# Side-chain recognition between a minibinder and D-alanyl-D-alanine dipeptidase

The target was a D-alanyl-D-alanine dipeptidase from Bacteroidota, a member of an enzyme family that cleaves a dipeptide used in bacterial cell-wall synthesis. The site addressed by the 85-residue helical minibinder consisted mostly of loops, where hydrophobic side chains lay among basic ones.

Target sequence: MKYLLQLFTLLSVSSLLAQQNDFVLLRSLSNDFVFDMKYATPDNFLKQAVYDCGECYLRKSTAKALVKANEEFKSLGYRIKLFDCYRPLSVQKKMWKILPGTHYVANPAKGSKHNRGAAVDLTLVDAQGKELDMGTPFDFFGKKAHHTCMTLPKKVLENRKLLKDVLNKYNFKSIFSEWWHYEYRPEMQSKIEDFQWQCK

Starting binder sequence: MEELARLMIEIVEYFIEEREFFGESEDDGDPIPPSLRDLFEGDLDAALRAFFESPEEEDERLLEALSKVRIRDLRALLARVRAAL

Predicted starting complex, target first:
Amino acid sequence: MKYLLQLFTLLSVSSLLAQQNDFVLLRSLSNDFVFDMKYATPDNFLKQAVYDCGECYLRKSTAKALVKANEEFKSLGYRIKLFDCYRPLSVQKKMWKILPGTHYVANPAKGSKHNRGAAVDLTLVDAQGKELDMGTPFDFFGKKAHHTCMTLPKKVLENRKLLKDVLNKYNFKSIFSEWWHYEYRPEMQSKIEDFQWQCK
Amino acid sequence: MEELARLMIEIVEYFIEEREFFGESEDDGDPIPPSLRDLFEGDLDAALRAFFESPEEEDERLLEALSKVRIRDLRALLARVRAAL
């Protein structure tokens, strides 16, 4: 009886750990990223924090691909700065309650690639940690944030192209409406998740 | 023309991928609206320029209309634009 109960406990814990093993904390894989996790602070378009703390979790294959992309950016004199990563579905629902029925927040009934651990919001910084000019801030909603905007200064278009070309090489695809948003193709169909990370 | 064609491919691929991800198929979506007709059957170079040079308000309406076009027709547009490269 006692050993059977202990065996059940071990199997249950092992199953739970296996369920979480597909995600990794990005900063545990590399120290070369910069983090400005906007949704852990009021400095975002919702004007309030929606995470208790800012951490970048991603599916393991997504995180590993992003590390490789950042190694190439580093060889060019840049580093990736993260604005957002995995977003639990419950947080997506919280954002929807703040701004319902707009195209600025994905409907949680459909979910977002962020809820799957397969999307990142990011920019580049130079060797001094200064953001490259991308033409708009993060989460600027309008034509100037679109890859299709033809009226931006040449340097802005070049900076966006640098970000896009390197990320595309490592199987991240852009979306036309947000210059900062990239989705890892192999994980785009992955399950919507709602686990909450521990804040320390 | 080449730049605008590549941008149109990116947009249309995005709309197809998103809609198929959420379970839509070839027959789902709206008929081609008059505002977009030239992309599908007019002078493609002129249609691409008109689409990408539109004012910001019109741009949002055109993008929304394009996002809703029947998937079969969006695939035909992709083929049309790719053939021009």

All structures and effects described here came from computation, and none from experiment.

In the starting model, binder helix 1 ran across target M150, T148, I175 and F176, and its glutamates paired with target K113, K164, K173 and R185. Helices 3 and 4 and the loop between them met target T148, K143 and F176. Throughout, residues numbered above 100 belong to the target and all others to the binder. Each step made one or more replacements in the current lead, the best design up to that point, and was judged against it.

## Step 1. F22D and R37A

Modeling suggested that, upon the replacements F22D and R37A, the binder retained about the same affinity for the target. F22, in helix 1, had rested against target K110, and the aspartate kept that contact while adding a salt bridge. Position 37, in helix 2, made no lasting contact as either residue. The new ion pair brought no evident benefit, perhaps because water competes well for such charges. The starting design remained the current lead.

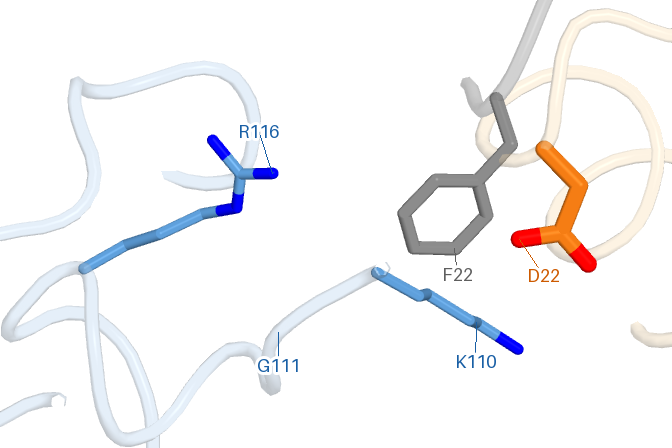
F22D is shown with the old side chain in gray, the new one in orange, and target K110, G111 and R116 in blue. These views use one predicted model apiece and draw its polar contacts as dashes; the text counts only contacts that most of the models share.

## Step 2. D59Y

Once D59Y was introduced, the design became a tighter binder in the model. D59, in helix 4, had lain against target K143 without forming a salt bridge. Tyrosine preserved that packing and added a hydrogen bond to target T148, so its longer reach and hydroxyl group probably served better here than a negative charge. D59Y was carried forward.

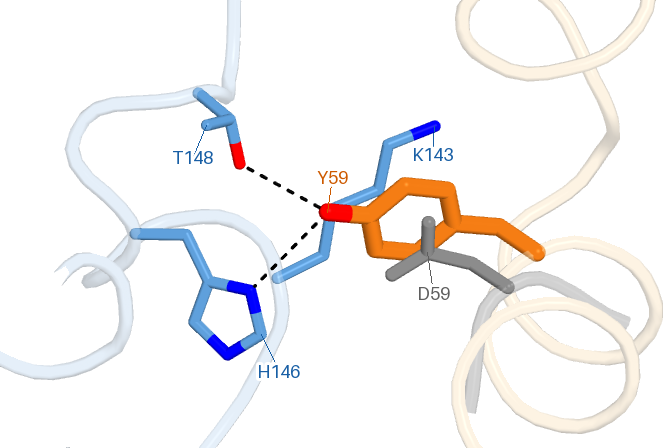
D59Y is shown with target K143, H146 and T148.

## Step 3. L7A and L63V

For the binder carrying L7A and L63V, the predicted association was strongly favored over that of the current lead. In helix 1, L7 had touched target T148 and M150, whereas alanine touched only T148. In helix 4, valine maintained the contact of L63 with target F176. Binder Y59 also gained packing against target H146. Smaller side chains may have let the helices settle more closely, although the contribution of each could not be separated. Both entered the current lead.

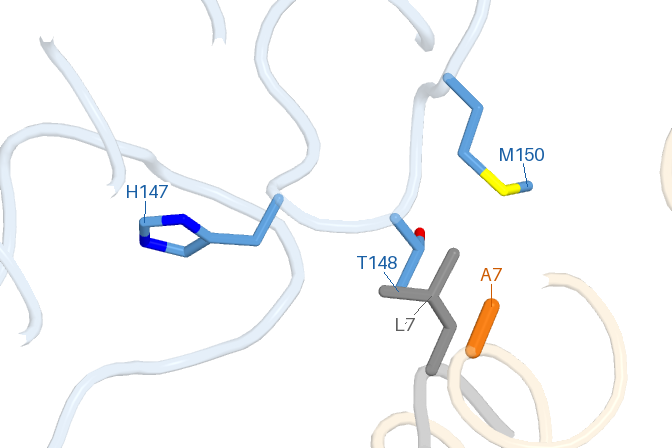
L7A is shown with target H147, T148 and M150.

## Step 4. Y14D and F22G

Taken together, Y14D and F22G appeared binding-neutral in the calculation. Y14, in helix 1, had covered target I175 and F176. Aspartate gave up I175 but stayed against F176, hydrogen-bonded to its backbone and formed a salt bridge with target K173. Binder E17 gained packing with K173 and an ion pair with R185, while G22 lost hold of K110. The polar gains may have been offset by lost packing or by glycine's poor helix propensity. Neither replacement was kept.

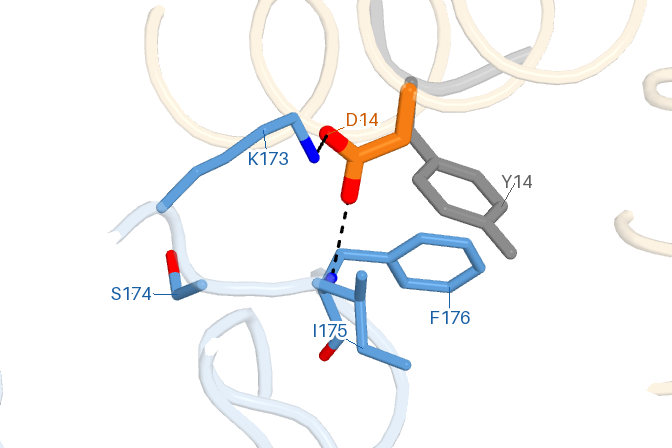
Y14D is shown with target K173, S174, I175 and F176.

## Step 5. F15W

With the binder acquiring F15W, the complex was expected to be about as stable as before. Either ring at this helix 1 position leaned on target F176, and the larger indole found no additional partner. Binder E18 no longer lay near the like charge of target E183, but no net advantage followed. F15 was retained.

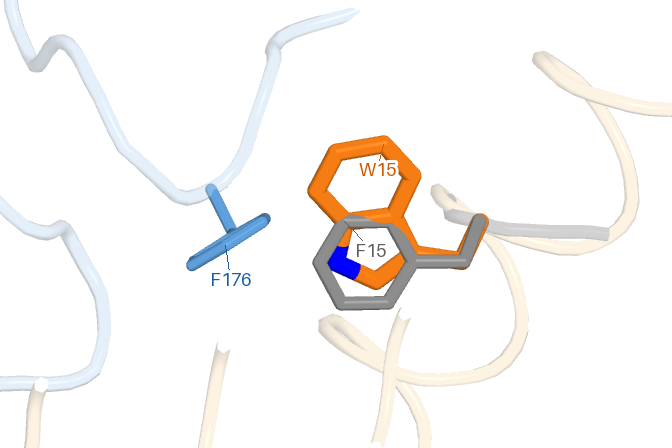
F15W is shown with target F176.

## Step 6. I11Y

Computationally, the binder carrying I11Y bound much less favorably than the current lead. I11, in the middle of helix 1, had fitted against both target T148 and F176. Tyrosine kept only F176, the binder shifted on the target, and the salt bridges from binder E17 to K173 and from E18 to K113 were lost. The ring was probably too bulky for the space that isoleucine filled, displacing the helix. I11 was retained.

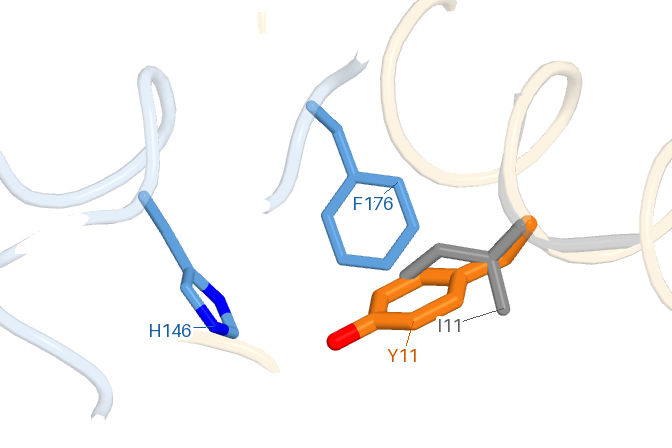
I11Y is shown with target H146 and F176, with the old binder superimposed on the new pose.

## Step 7. A7V and V63A

Modeling suggested that, upon A7V and V63A, the binder lost much of its affinity. A7 had sat against target T148 and V63 against F176, but the variant could not be placed reliably, so its contacts were unknown. A β-branched valine may have fitted poorly in the helix beside T148, or alanine may have been too short to reach F176. The current lead was unchanged.

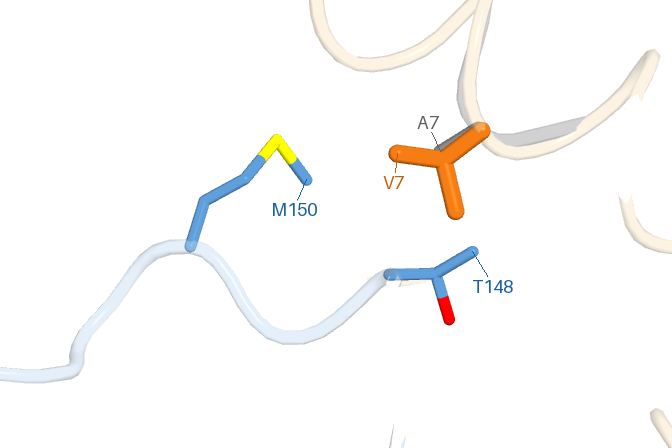
A7V is shown with target T148 and M150, with the variant superimposed on the earlier design's pose.

## Step 8. Y14D and V63L

Once Y14D and V63L were introduced, the design was predicted to bind more tightly. As in step 4, D14 exchanged packing against target I175 for a salt bridge with K173 and a hydrogen bond to the F176 backbone. Binder E17 moved its salt bridge from K173 to R185 while lying against K173, and the restored L63 contacted F176. Because Y14D had been neutral alongside F22G, the gain may have depended on the fuller leucine, on avoiding glycine at position 22, or on both. The pair was carried forward.

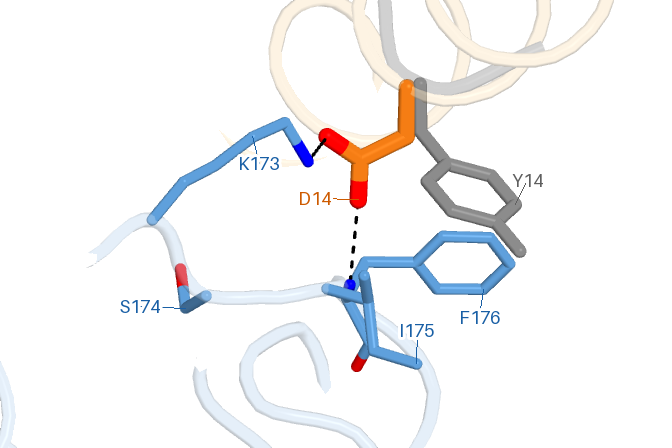
Y14D is shown beside target K173, S174, I175 and F176.

## Step 9. E17D and Y59D

For the binder carrying E17D and Y59D, the modeled association was strongly disfavored relative to the current lead. D17, shorter by a methylene group, still touched target K173 but no longer paired with R185. D59 stayed against K143 but lacked the tyrosine's hydrogen bond, which in the current lead went to H146. Binder E56 also lost its packing with K143. Step 2 implicated the removal of tyrosine, and the shortened acid may have added to the cost. Both replacements were discarded.

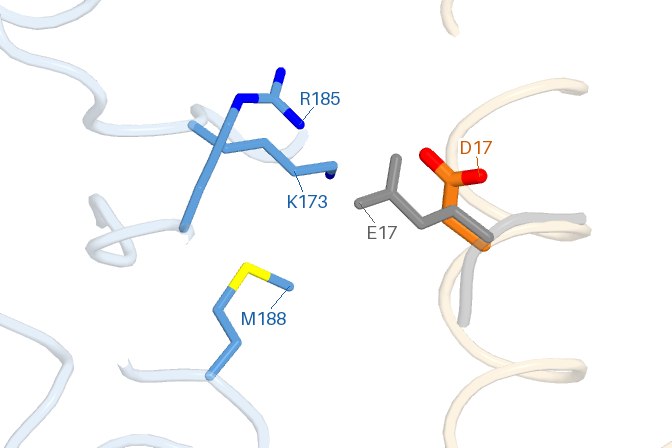
E17D is shown with target K173, R185 and M188.

## Step 10. I11S and S54Y

Taken as a pair, I11S and S54Y appeared to disfavor binding greatly in the model, and no dependable arrangement of the complex emerged. I11 had contacted target T148 and F176, and the loop residue S54 had made a backbone hydrogen bond to K143. A small polar serine would plausibly leave the hydrophobic contact unfilled, though tyrosine might also have disturbed the loop. Neither was kept.

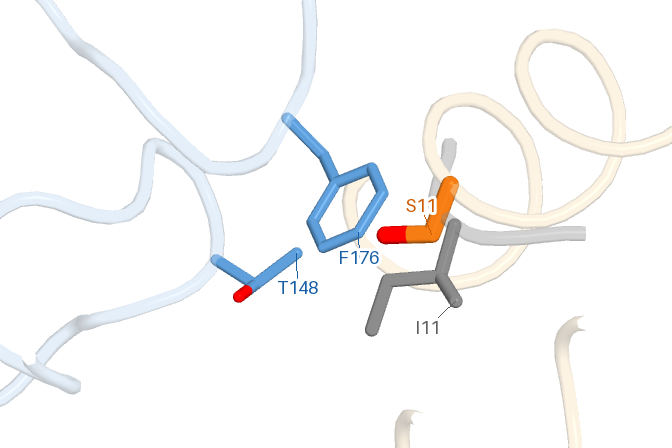
I11S is shown with target T148 and F176.

## Step 11. E10S and F52R

With E10S and F52R in the binder, the complex was expected to be far less stable. E10, in helix 1, had lain across target T148 and F176 and paired with K164, while F52, in helix 3, had made a backbone hydrogen bond to K143. The variant's position on the target was too uncertain to assign contacts. Serine lacked glutamate's reach and charge, and arginine put a positive charge near a basic surface, so either could have been responsible. The current lead stood.

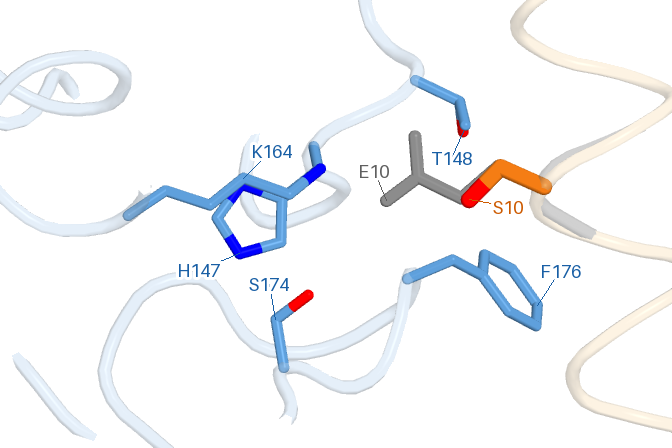
E10S is shown with target H147, T148, K164, S174 and F176, with the variant overlaid on the earlier design's pose.

## Step 12. D14Q and F21E

Computationally, the binder carrying D14Q and F21E bound unfavorably compared with the current lead. Q14 kept the hydrogen bond to the target F176 backbone and reached I175, but forfeited the salt bridge with K173. F21, in helix 1, had spread over target K113, R116, M188 and Q189, whereas glutamate formed salt bridges with K113 and R116. Binder E17 lost its contacts with K173 and R185, and E10 its packing with T148. The new ion pairs apparently did not repay these losses, and the variant was set aside.

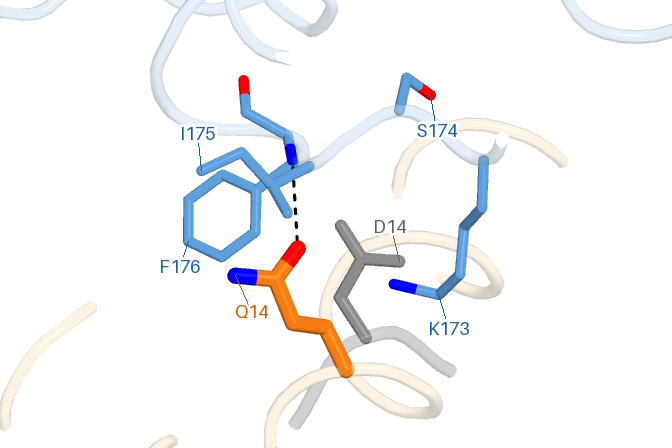
D14Q is shown with target K173, S174, I175 and F176.

## Step 13. F22N

Modeling suggested that the binder's affinity was essentially unchanged by F22N. Phenylalanine had rested on target K110, whereas asparagine only grazed it. This single replacement indicated that the contact probably contributed little. F22 stayed in the current lead.

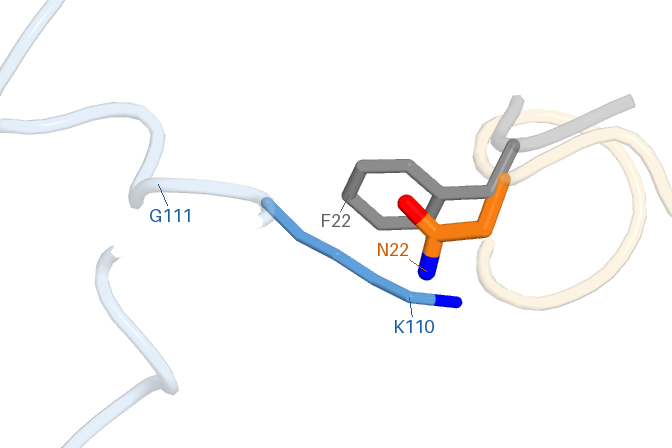
F22N is shown with target K110 and G111.

## Step 14. F21N and L63W

Once F21N and L63W were introduced, the design became a far weaker binder by prediction, with no trustworthy docked structure. Asparagine was unlikely to reproduce the broad contact of F21 with target K113, R116, M188 and Q189, and tryptophan may have crowded target F176 where L63 had fitted. The effects could not be separated, and neither replacement was kept.

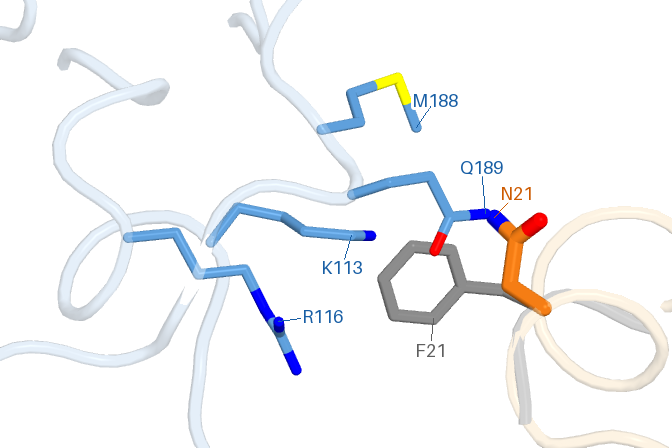
F21N is shown with target K113, R116, M188 and Q189, with the variant overlaid on the earlier design's pose.

## Step 15. E60D and K68R

For the binder carrying E60D and K68R, the computed association was on par with that of the current lead. In helix 4, E60 had only brushed target G142, K143 and H146, and aspartate made no persistent contact. Position 68 did not engage the target as either residue. These charge-preserving changes evidently had little to disturb, and the current lead was unchanged.

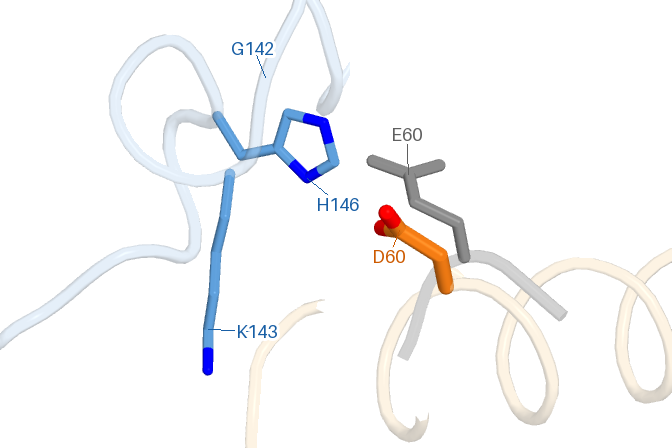
E60D is shown with target G142, K143 and H146.

## Step 16. F22D and S54A

Taken together, F22D and S54A appeared neutral for predicted binding. D22 replaced packing against target K110 with a salt bridge. A54 lost the loop's backbone hydrogen bond to K143 and kept only a marginal contact, while binder E18 lost its salt bridge with K113. These interactions were presumably either minor or mutually compensating. The variant was not adopted.

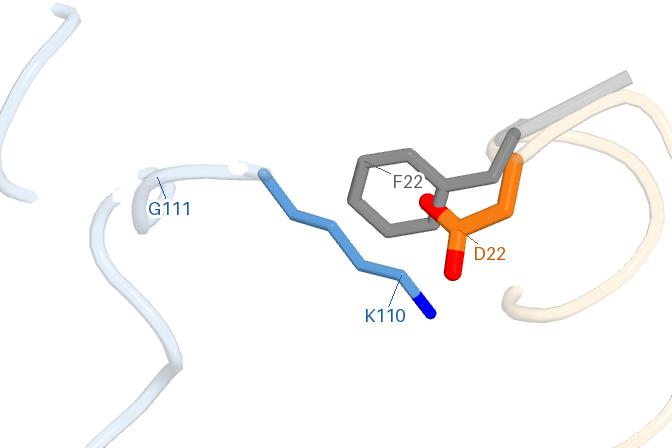
F22D is shown with target K110 and G111.

## The final design

The best design overall was that of step 8. It differed from the start by L7A, Y14D and D59Y, was predicted to bind far better, and had a confidently modeled interface.

Final binder sequence: MEELARAMIEIVEDFIEEREFFGESEDDGDPIPPSLRDLFEGDLDAALRAFFESPEEEYERLLEALSKVRIRDLRALLARVRAAL

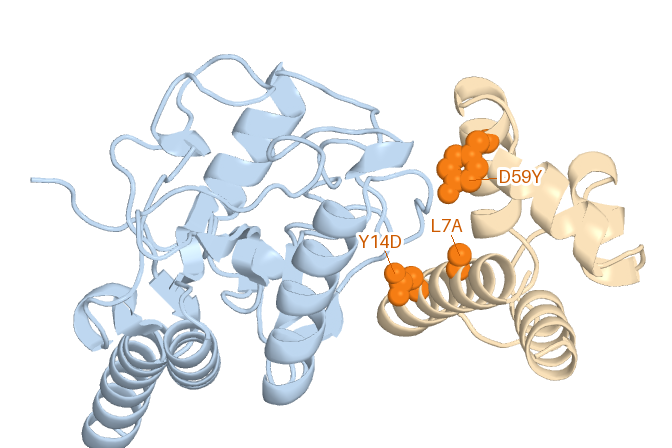
The whole final complex is shown with the target in pale blue, the binder in pale orange, and the side chains that differ from the start as orange spheres.

## What the target wanted from a binder

The predictions favored a closely fitted hydrophobic center over target T148 and F176, with a small alanine at binder position 7, isoleucine at 11, an aromatic ring at 15 and a medium aliphatic residue, leucine or valine, at 63. Around it, they favored acids able to reach the target's basic groups: E10 for K164, D14 for K173 and E17 for R185. Aromatic residues completed the interface, with F21 lying across target K113, R116, M188 and Q189, and Y59 combining packing against K143 with a hydrogen bond. Only Y59 was shown to improve the prediction on its own, and most other preferences were inferred from paired replacements.

Binder positions 22, 37, 60 and 68 tolerated the replacements tried, as position 54 did alanine, and a new salt bridge to target K110 brought no evident gain. The predictions argued most directly against a bulky tyrosine at position 11. They also disfavored variants that made position 11 or 21 polar, shortened the acid at 10 or 17, or put a very small or very large residue at 63, although in each case the accompanying replacement may have contributed to the loss or caused it.